# Reading a minibinder interface, swap by swap

Our target is UPF0145 protein LPC_0273 from Legionella pneumophila.

Target sequence: MTMMITTGNSFEGKVIKQYLGIVRGIVVRSPTISQGLMGGLKSIVGGKIGAYSQMCEHAREEAFQLMIEHAQALNANGIIAMRYDTGEIGQAGTEVLCYGTAVII

Starting binder sequence: DEISFLIGLNKDGNLKVVMYRNGVAVDAHKAKFTAPEPPPRRILYMIFSIFVRRVLKMFGEDPDLPLEVSEVPKGDFDPAYDTVYRVLVLN

This is the structural model for those sequences.
């Protein structure tokens, strides 16, 4: 099987043998650059809200997979306390962060 | 302690971020920057700074310390990356 992942602090019926530290995936997406610097995508109110929503979901999926790659590089088989975080970073665009604690079960 | 980072970037916007403490690699992770065209250097360096400040905070360091970003020779970094940048944490 593969990486066990939870937002909780443990897996029911499992014992954490080792804590391997913080793992994360970070994706920056620049709507300004993607839009040809300011206007390609429609507003949420009047435009193609689905296209914007799909871009955000794609960024979250990419951040999630990058977090898993980080954990795999540490030889983890589990990730606990998983969280997403997002923020705007001015002209650079939007940051999507997925992080957690890599463990061996 | 002297803290620095090497950030490798390829044409697809994939990044590898390696943190060094006193010249020893102590952390590495991958990140991604998605855009339809390359950003100006000013914007690119802002993005690198934000990645670094996130990592500094996660390791209990002051994320507001001044940073110096420069392009450096690729050397023997990871061959999957085309350009390499150094972020030096100024103390």
């Amino acid at each position: 099987m593969t990486m066990m992942i939870t937002t909780g602090n443990s897996f029911e019926g499992k014992v954490i043998k080792q804590y391997l530290g913080i793992v994360r995936g970070i994706v920056v997406r620049s709507p300004t650059i993607s839009q040809g610097l300011m206007g390609g995508l429609k507003s949420i109110v009047g435009g193609k809200i689905g296209a914007y929503s799909q871009m955000c979901e794609h960024a979250r999926e990419e951040a999630f997979q990058l977090m898993i790659e980080h954990a795999q590089a540490l030889n983890a088989n589990g990730i606990i306390a998983m969280r997403y975080d997002t923020g705007e970073i001015g002209q650079a665009g939007t940051e999507v962060l997925c992080y957690g604690t890599a463990v061996i079960i | 302690d002297e803290i620095s980072f090497l950030i490798g970037l390829n044409k697809d916007g994939n990044l590898k971020v390696v943190m060094y403490r006193n010249g020893v690699a102590v952390d590495a992770h991958k990140a991604k920057f998605t855009a339809p065209e390359p950003p100006p250097r000013r914007i690119l360096y802002m993005i690198f700074s934000i990645f670094v400040r996130r990592v500094l905070k996660m390791f209990g360091e002051d994320p507001d310390l001044p940073l110096e970003v420069s392009e450096v020779p690729k050397g023997d970094f990871d061959p999957a990356y085309d350009t390499v940048y150094r972020v030096l944490v100024l103390n």

Every structure and every effect on binding that follows is computed, with nothing measured.

## The third strand and its neighbors

We begin with Glu37→Leu, in a binder loop, and predicted affinity declines from the starting design. Glu37 has no lasting contact with the target, yet with leucine the binder can no longer be placed reliably. The contacts do not explain why, and the start remains our working design.

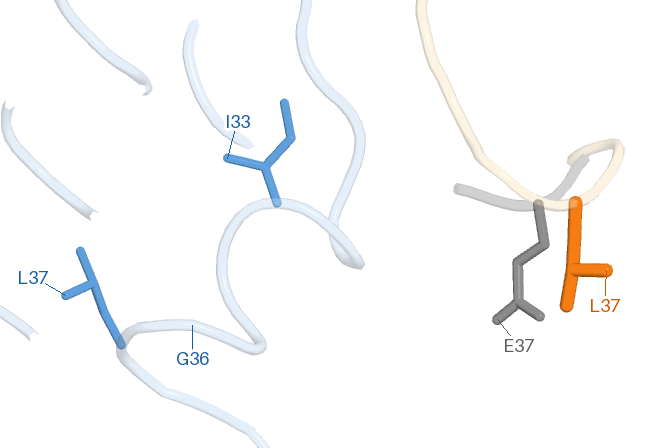
Glu37→Leu, with the old side chain in gray, the new one in orange, and target Ile33, Gly36 and Leu37 in blue. Throughout, dashed lines are the polar contacts of just the one model drawn; the text counts only contacts that most of the models share.

With His29→Phe on the binder's third strand, predicted binding goes down. The histidine rests against target Arg24 and His70 and hydrogen-bonds to that arginine. Phenylalanine keeps a ring but has no nitrogen to accept the bond, which may be why the mutant has no convincing bound structure.

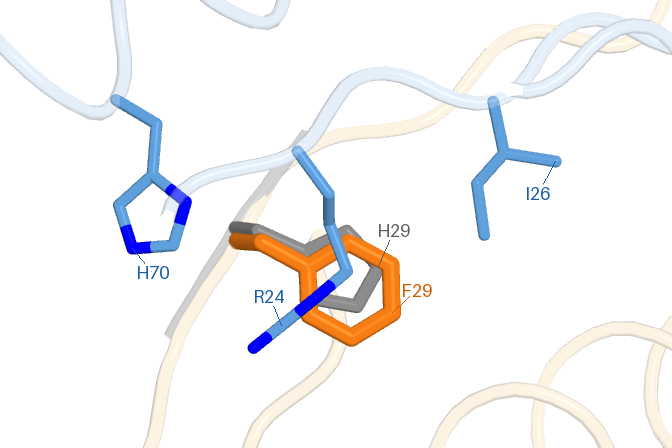
His29→Phe beside target Arg24, Ile26 and His70.

Next is Lys32→Gln/Arg42→His, and the computed verdict is an impaired binder. Binder Lys32 pairs its backbone with target Ile26 and Val28, while its side chain lies against Val27 and forms a salt bridge with Glu62. Arg42, on the binder's first helix, only grazes target Gln91. The mutant's placement is uncertain; the missing charge at 32 is a plausible cause, but we cannot separate the swaps.

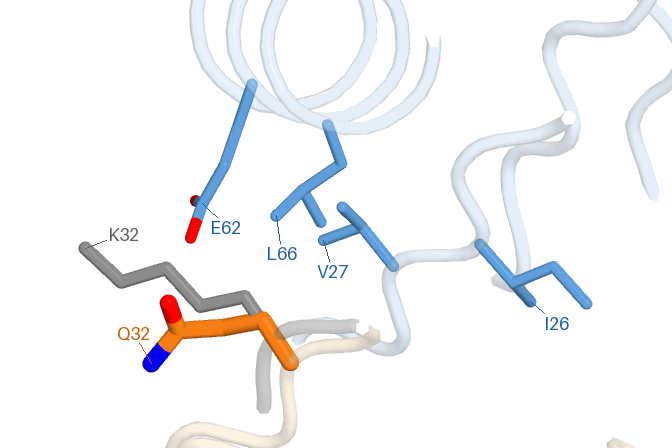
Lys32→Gln with target Ile26, Val27, Glu62 and Leu66.

The mutant Lys30→Trp/Pro36→Leu/Arg54→Asp/Phe59→Asp is modelled as a compromised binder. In the working design, Lys30 on the strand forms a salt bridge with target Glu69, and Arg54 on the helix does so with target Asp85 and Glu95. Binder Pro36 has no consistent partner, and Phe59 just brushes target Arg24. No trustworthy complex emerges after the swaps. Aspartate at 54 would face like charges, though any of the four could contribute.

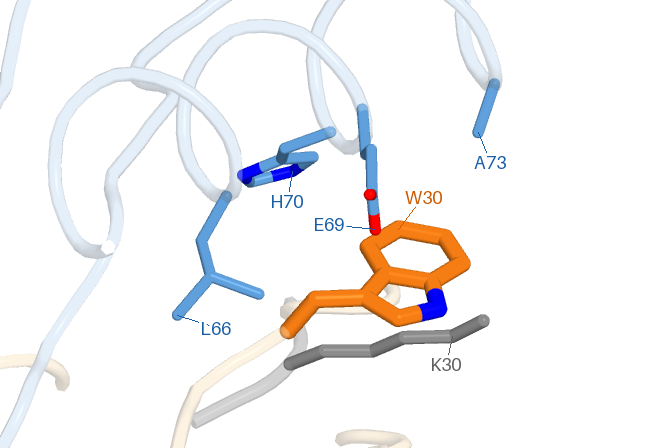
Lys30→Trp near target Leu66, Glu69, His70 and Ala73.

Back in the binder's loop, Glu37→Met is predicted to destabilize binding. As with leucine, there is no stable contact to lose, yet the bound arrangement becomes doubtful. Perhaps this loop dislikes a hydrophobic side chain, but the contacts cannot tell us.

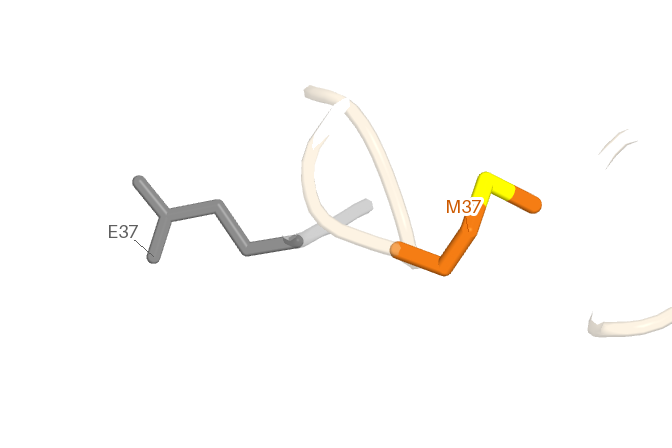
Glu37→Met, with the old binder laid onto the new pose and no target residue close enough to draw.

## The helix face and the end of the strand

Now take Ile50→His, on the binder's helix: predicted affinity improves greatly over the working design. Isoleucine lies against target Ile89 and Glu95, offering only hydrocarbon to a charged neighbor. Histidine keeps the Ile89 contact and hydrogen-bonds to Glu95, so it probably suits this partly polar patch better.

The surroundings adjust too. Binder Arg42 gains a hydrogen bond to target Gln91, and binder Pro36 and Met46 reach target Thr32 and Gly90. Some contacts go, including the salt bridge from binder Arg54 to target Asp85. We carry His50 forward.

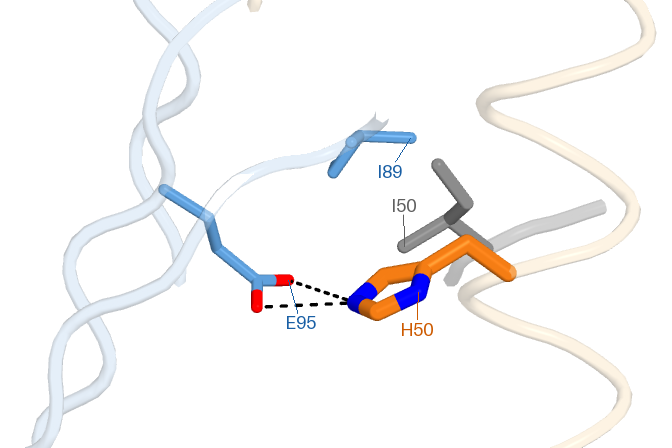
Ile50→His beside target Ile89 and Glu95.

With Thr34→Lys/Met58→Leu, predicted binding goes up. At the end of the binder's strand, Thr34 makes backbone hydrogen bonds with target Val28 and Ser30. Lysine keeps them, stretches along target Val27 and Arg29, and forms a salt bridge with Glu62. On the helix, Leu58 retains methionine's contact with target Arg24 but loses Ile22. The lysine looks the likelier contributor, though this mutant alone cannot establish that. Both swaps join the working design.

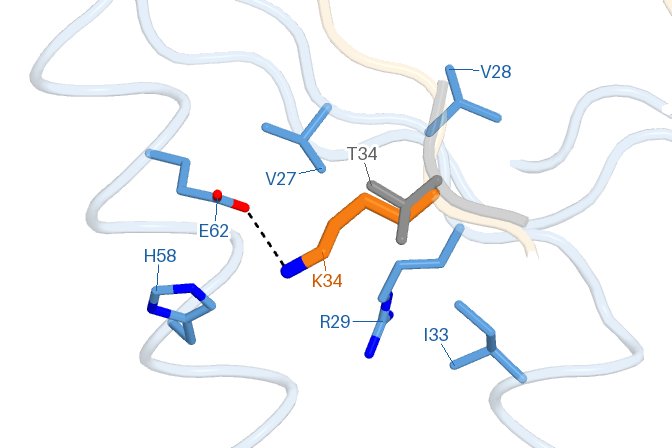
Thr34→Lys among target Val27, Val28, Arg29, Ile33, His58 and Glu62.

For Phe33→Ile, next door on the strand, the computed verdict is a weaker binder. The ring covers target Val28 and Ser30, which the smaller isoleucine hardly reaches. The binder's loop picks up contacts, but its Met46 loses target Ile89 and Gly90. Thinner packing may explain the decline in this setting, and Phe33 stays.

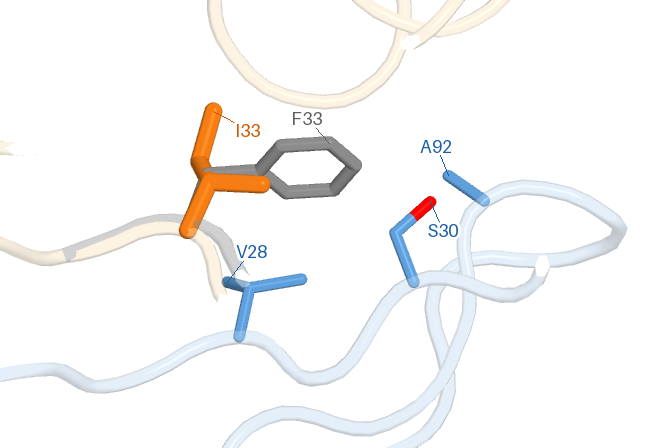
Phe33→Ile with target Val28, Ser30 and Ala92.

The reversal Lys34→Thr is modelled as a severely compromised binder. The backbone bonds survive, but the side-chain contacts with target Val27, Arg29 and Glu62 disappear, salt bridge included. Because binder Leu58 stays put, this mutant isolates position 34: in this design, the lysine matters a great deal.

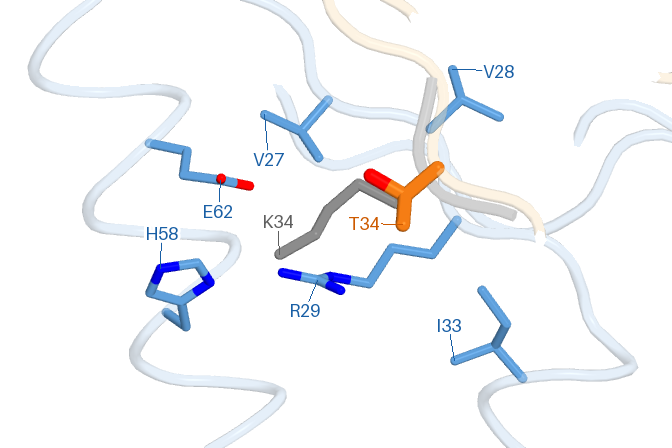
Lys34→Thr facing target Val27, Val28, Arg29 and Glu62.

Now consider Lys34→Thr/Phe51→Ile, which is predicted to be neutral for binding. Threonine again gives up the salt bridge to target Glu62. On the helix, Phe51 touches target Ile26 and Val28; isoleucine keeps Ile26, while binder Ile47 takes up Val28.

Compare that with the previous mutant. The only difference is Ile51, so with threonine at 34 it recovers a large predicted loss, perhaps by letting the helix settle more comfortably on the target's sheet. The working design is unchanged.

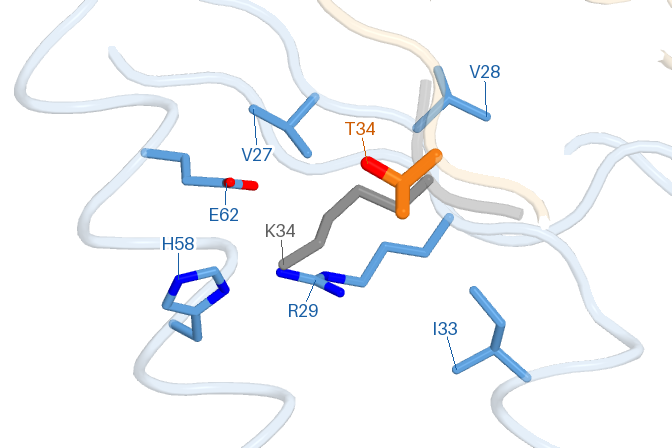
Lys34→Thr in the double mutant, with target Val27, Val28, Arg29 and Glu62.

## Charged side chains and the packing between them

With Lys30→Leu/Lys32→Ile/Arg42→Trp/Arg54→Asp, predicted affinity falls steeply from the working design. Binder Lys30, Lys32 and Arg54 form salt bridges with target Glu69, Glu62 and Glu95, respectively, and binder Arg42 hydrogen-bonds to target Gln91. The swaps remove those positive charges and add a negative one, leaving no dependable bound structure. A charge mismatch is a reasonable inference, but we cannot blame one position.

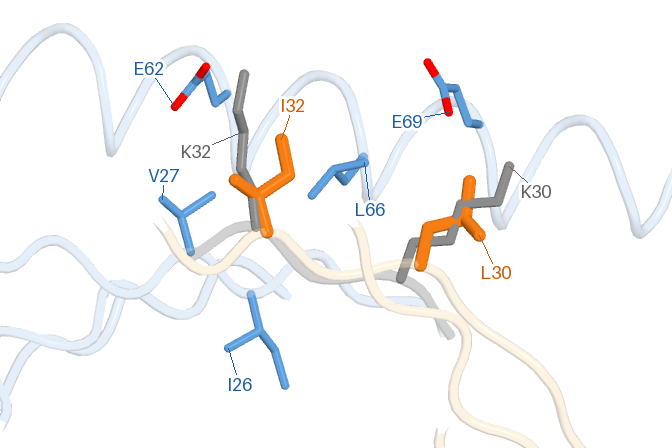
Lys32→Ile and Lys30→Leu with target Ile26, Val27, Glu62, Leu66 and Glu69.

For Phe33→Ile/Lys34→Thr/Ser49→Glu/Phe51→Ile, the computed verdict is a slightly improved binder. Ile33 only skims target Val28 and Ser30. Thr34 keeps the backbone pairing and touches target Arg29, but lacks the salt bridge. Ile51 holds target Ile26, while binder Ile47 and Met46 gain target Val28 and Ala92. Helix position 49 has no persistent target contact before or after.

Notice that Phe33→Ile, unfavorable alone, is tolerated in this company. It and Ser49→Glu are all that separate this mutant from the neutral double swap, and the contacts do not say which supplies the small gain. All four swaps go forward.

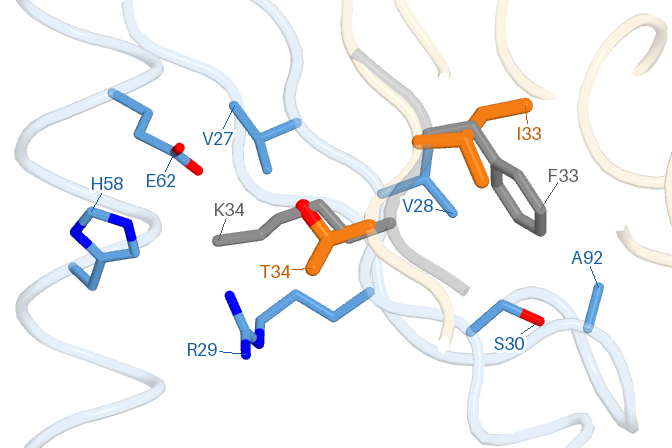
Lys34→Thr and Phe33→Ile near target Val27, Val28, Arg29, Ser30, Glu62 and Ala92.

## The loop and the edges of the interface

Glu37→Gly is predicted to be neutral for binding. The glutamate now brushes target Thr32 and Ser34, and glycine makes similarly faint contact with target Ile33. The side chain seems dispensable here, so the earlier losses with leucine and methionine need not imply a requirement for charge, although the binder has changed since then. We keep Glu37.

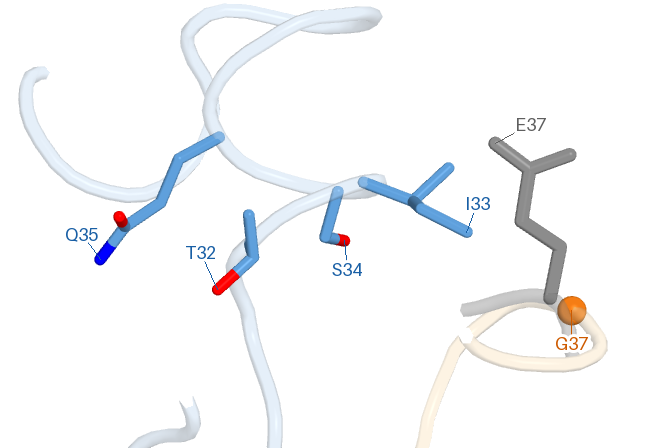
Glu37→Gly beside target Thr32, Ile33, Ser34 and Gln35.

Ala25→Val, on the binder's third strand, brings no real departure in predicted affinity. Neither side chain engages the target consistently, which probably explains the indifference despite some shifting contacts elsewhere. Ala25 stays.

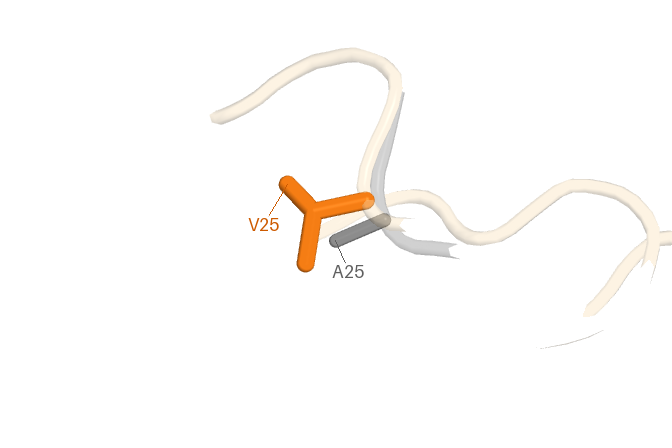
Ala25→Val, with no target residue near enough to be drawn.

With Thr34→Ile, predicted binding is flat against the working design. The backbone bonds to target Val28 and Ser30 persist, while the side chain trades target Arg29 for Val27. Both residues are beta-branched and suit a strand, and neither can form a salt bridge, so this looks like an even exchange. We retain Thr34.

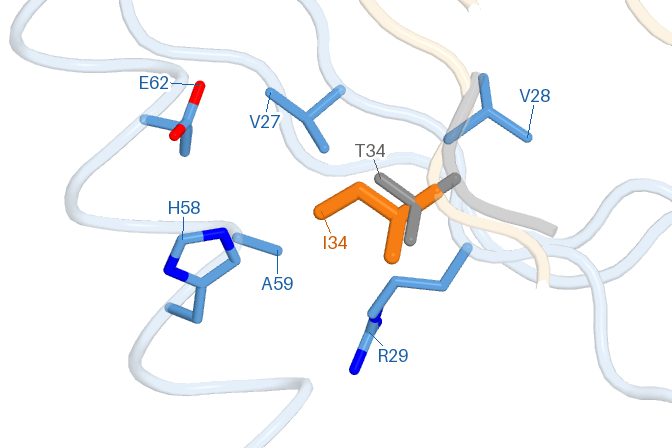
Thr34→Ile among target Val27, Val28, Arg29, His58, Ala59 and Glu62.

For Phe59→Leu, on the binder's helix, the computed verdict is a slightly better binder. Phenylalanine leans on target Arg24, whereas leucine meets target Ile22. Binder Leu58 makes the opposite move, from Ile22 to Arg24. The neighbors exchange partners, perhaps fitting a little more snugly, and Leu59 enters the working design.

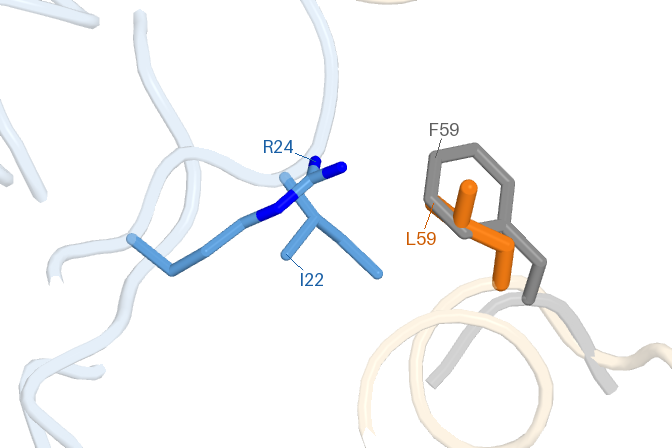
Phe59→Leu beside target Ile22 and Arg24.

The mutant Lys32→Trp is modelled as equivalent to the working design. The strand's backbone bonds to target Ile26 and Val28 remain. The salt bridge to target Glu62 goes, but the broad ring lies against Val27 and Glu62, and that packing may compensate. We keep Lys32.

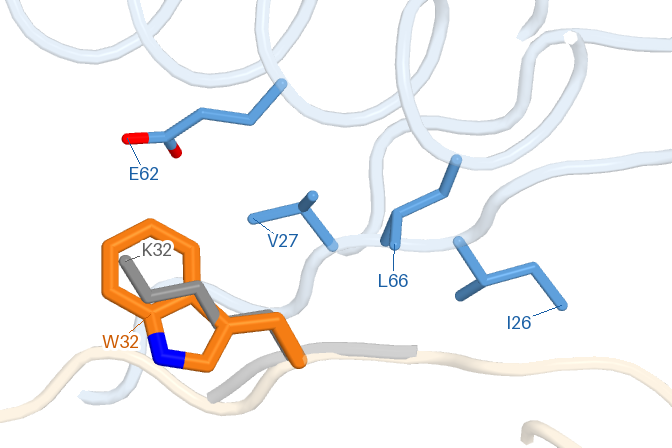
Lys32→Trp with target Ile26, Val27, Glu62 and Leu66.

## The whole interface

The best design of the series carries Phe33→Ile/Ser49→Glu/Ile50→His/Phe51→Ile/Met58→Leu/Phe59→Leu. It is predicted to bind far better than the start, and its interface is modelled with confidence.

Its sequence: DEISFLIGLNKDGNLKVVMYRNGVAVDAHKAKITAPEPPPRRILYMIFEHIVRRVLKLLGEDPDLPLEVSEVPKGDFDPAYDTVYRVLVLN

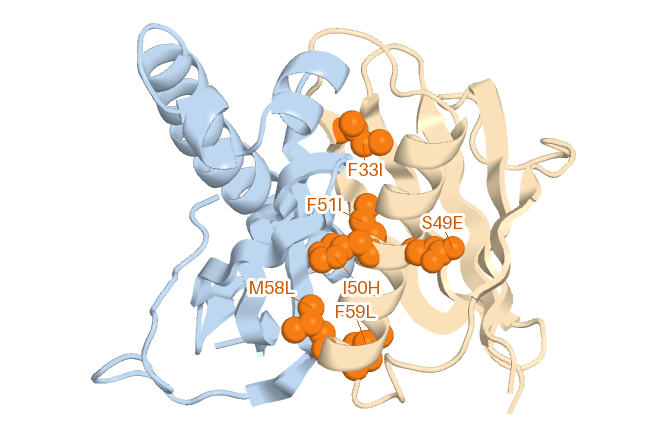
The whole complex, with the target pale blue, the binder pale orange, and side chains that differ from the start as orange spheres.

So what does this target want? The predictions favor a binder strand that pairs with the target's own, through backbone bonds from positions 32 and 34 to target Ile26, Val28 and Ser30. Along that strand, the best design sets Asp27 and His29 against target Arg24, Lys30 against Glu69, and Lys32 against Glu62, although tryptophan serves about equally at 32. At 34, lysine is strongly preferred to threonine while positions 33 and 51 are phenylalanine. With isoleucine at both, threonine or isoleucine will do.

On the helix, the clearest predicted preference is histidine at 50, which can both touch target Ile89 and hydrogen-bond to Glu95. Binder Arg54 complements target Asp85 and Glu95. Aliphatic side chains supply much of the packing: binder Ile47 and Ile51 cover the patch of target Ile26, Val28 and Ala92, and leucines at 58 and 59 meet target Arg24 and Ile22.

The predictions disfavor phenylalanine at binder position 29, leucine or methionine at 37, and combinations that strip several positive charges from the binding face. They also favor judging a swap together with its neighbors, since one that costs binding alone can belong to a better combination.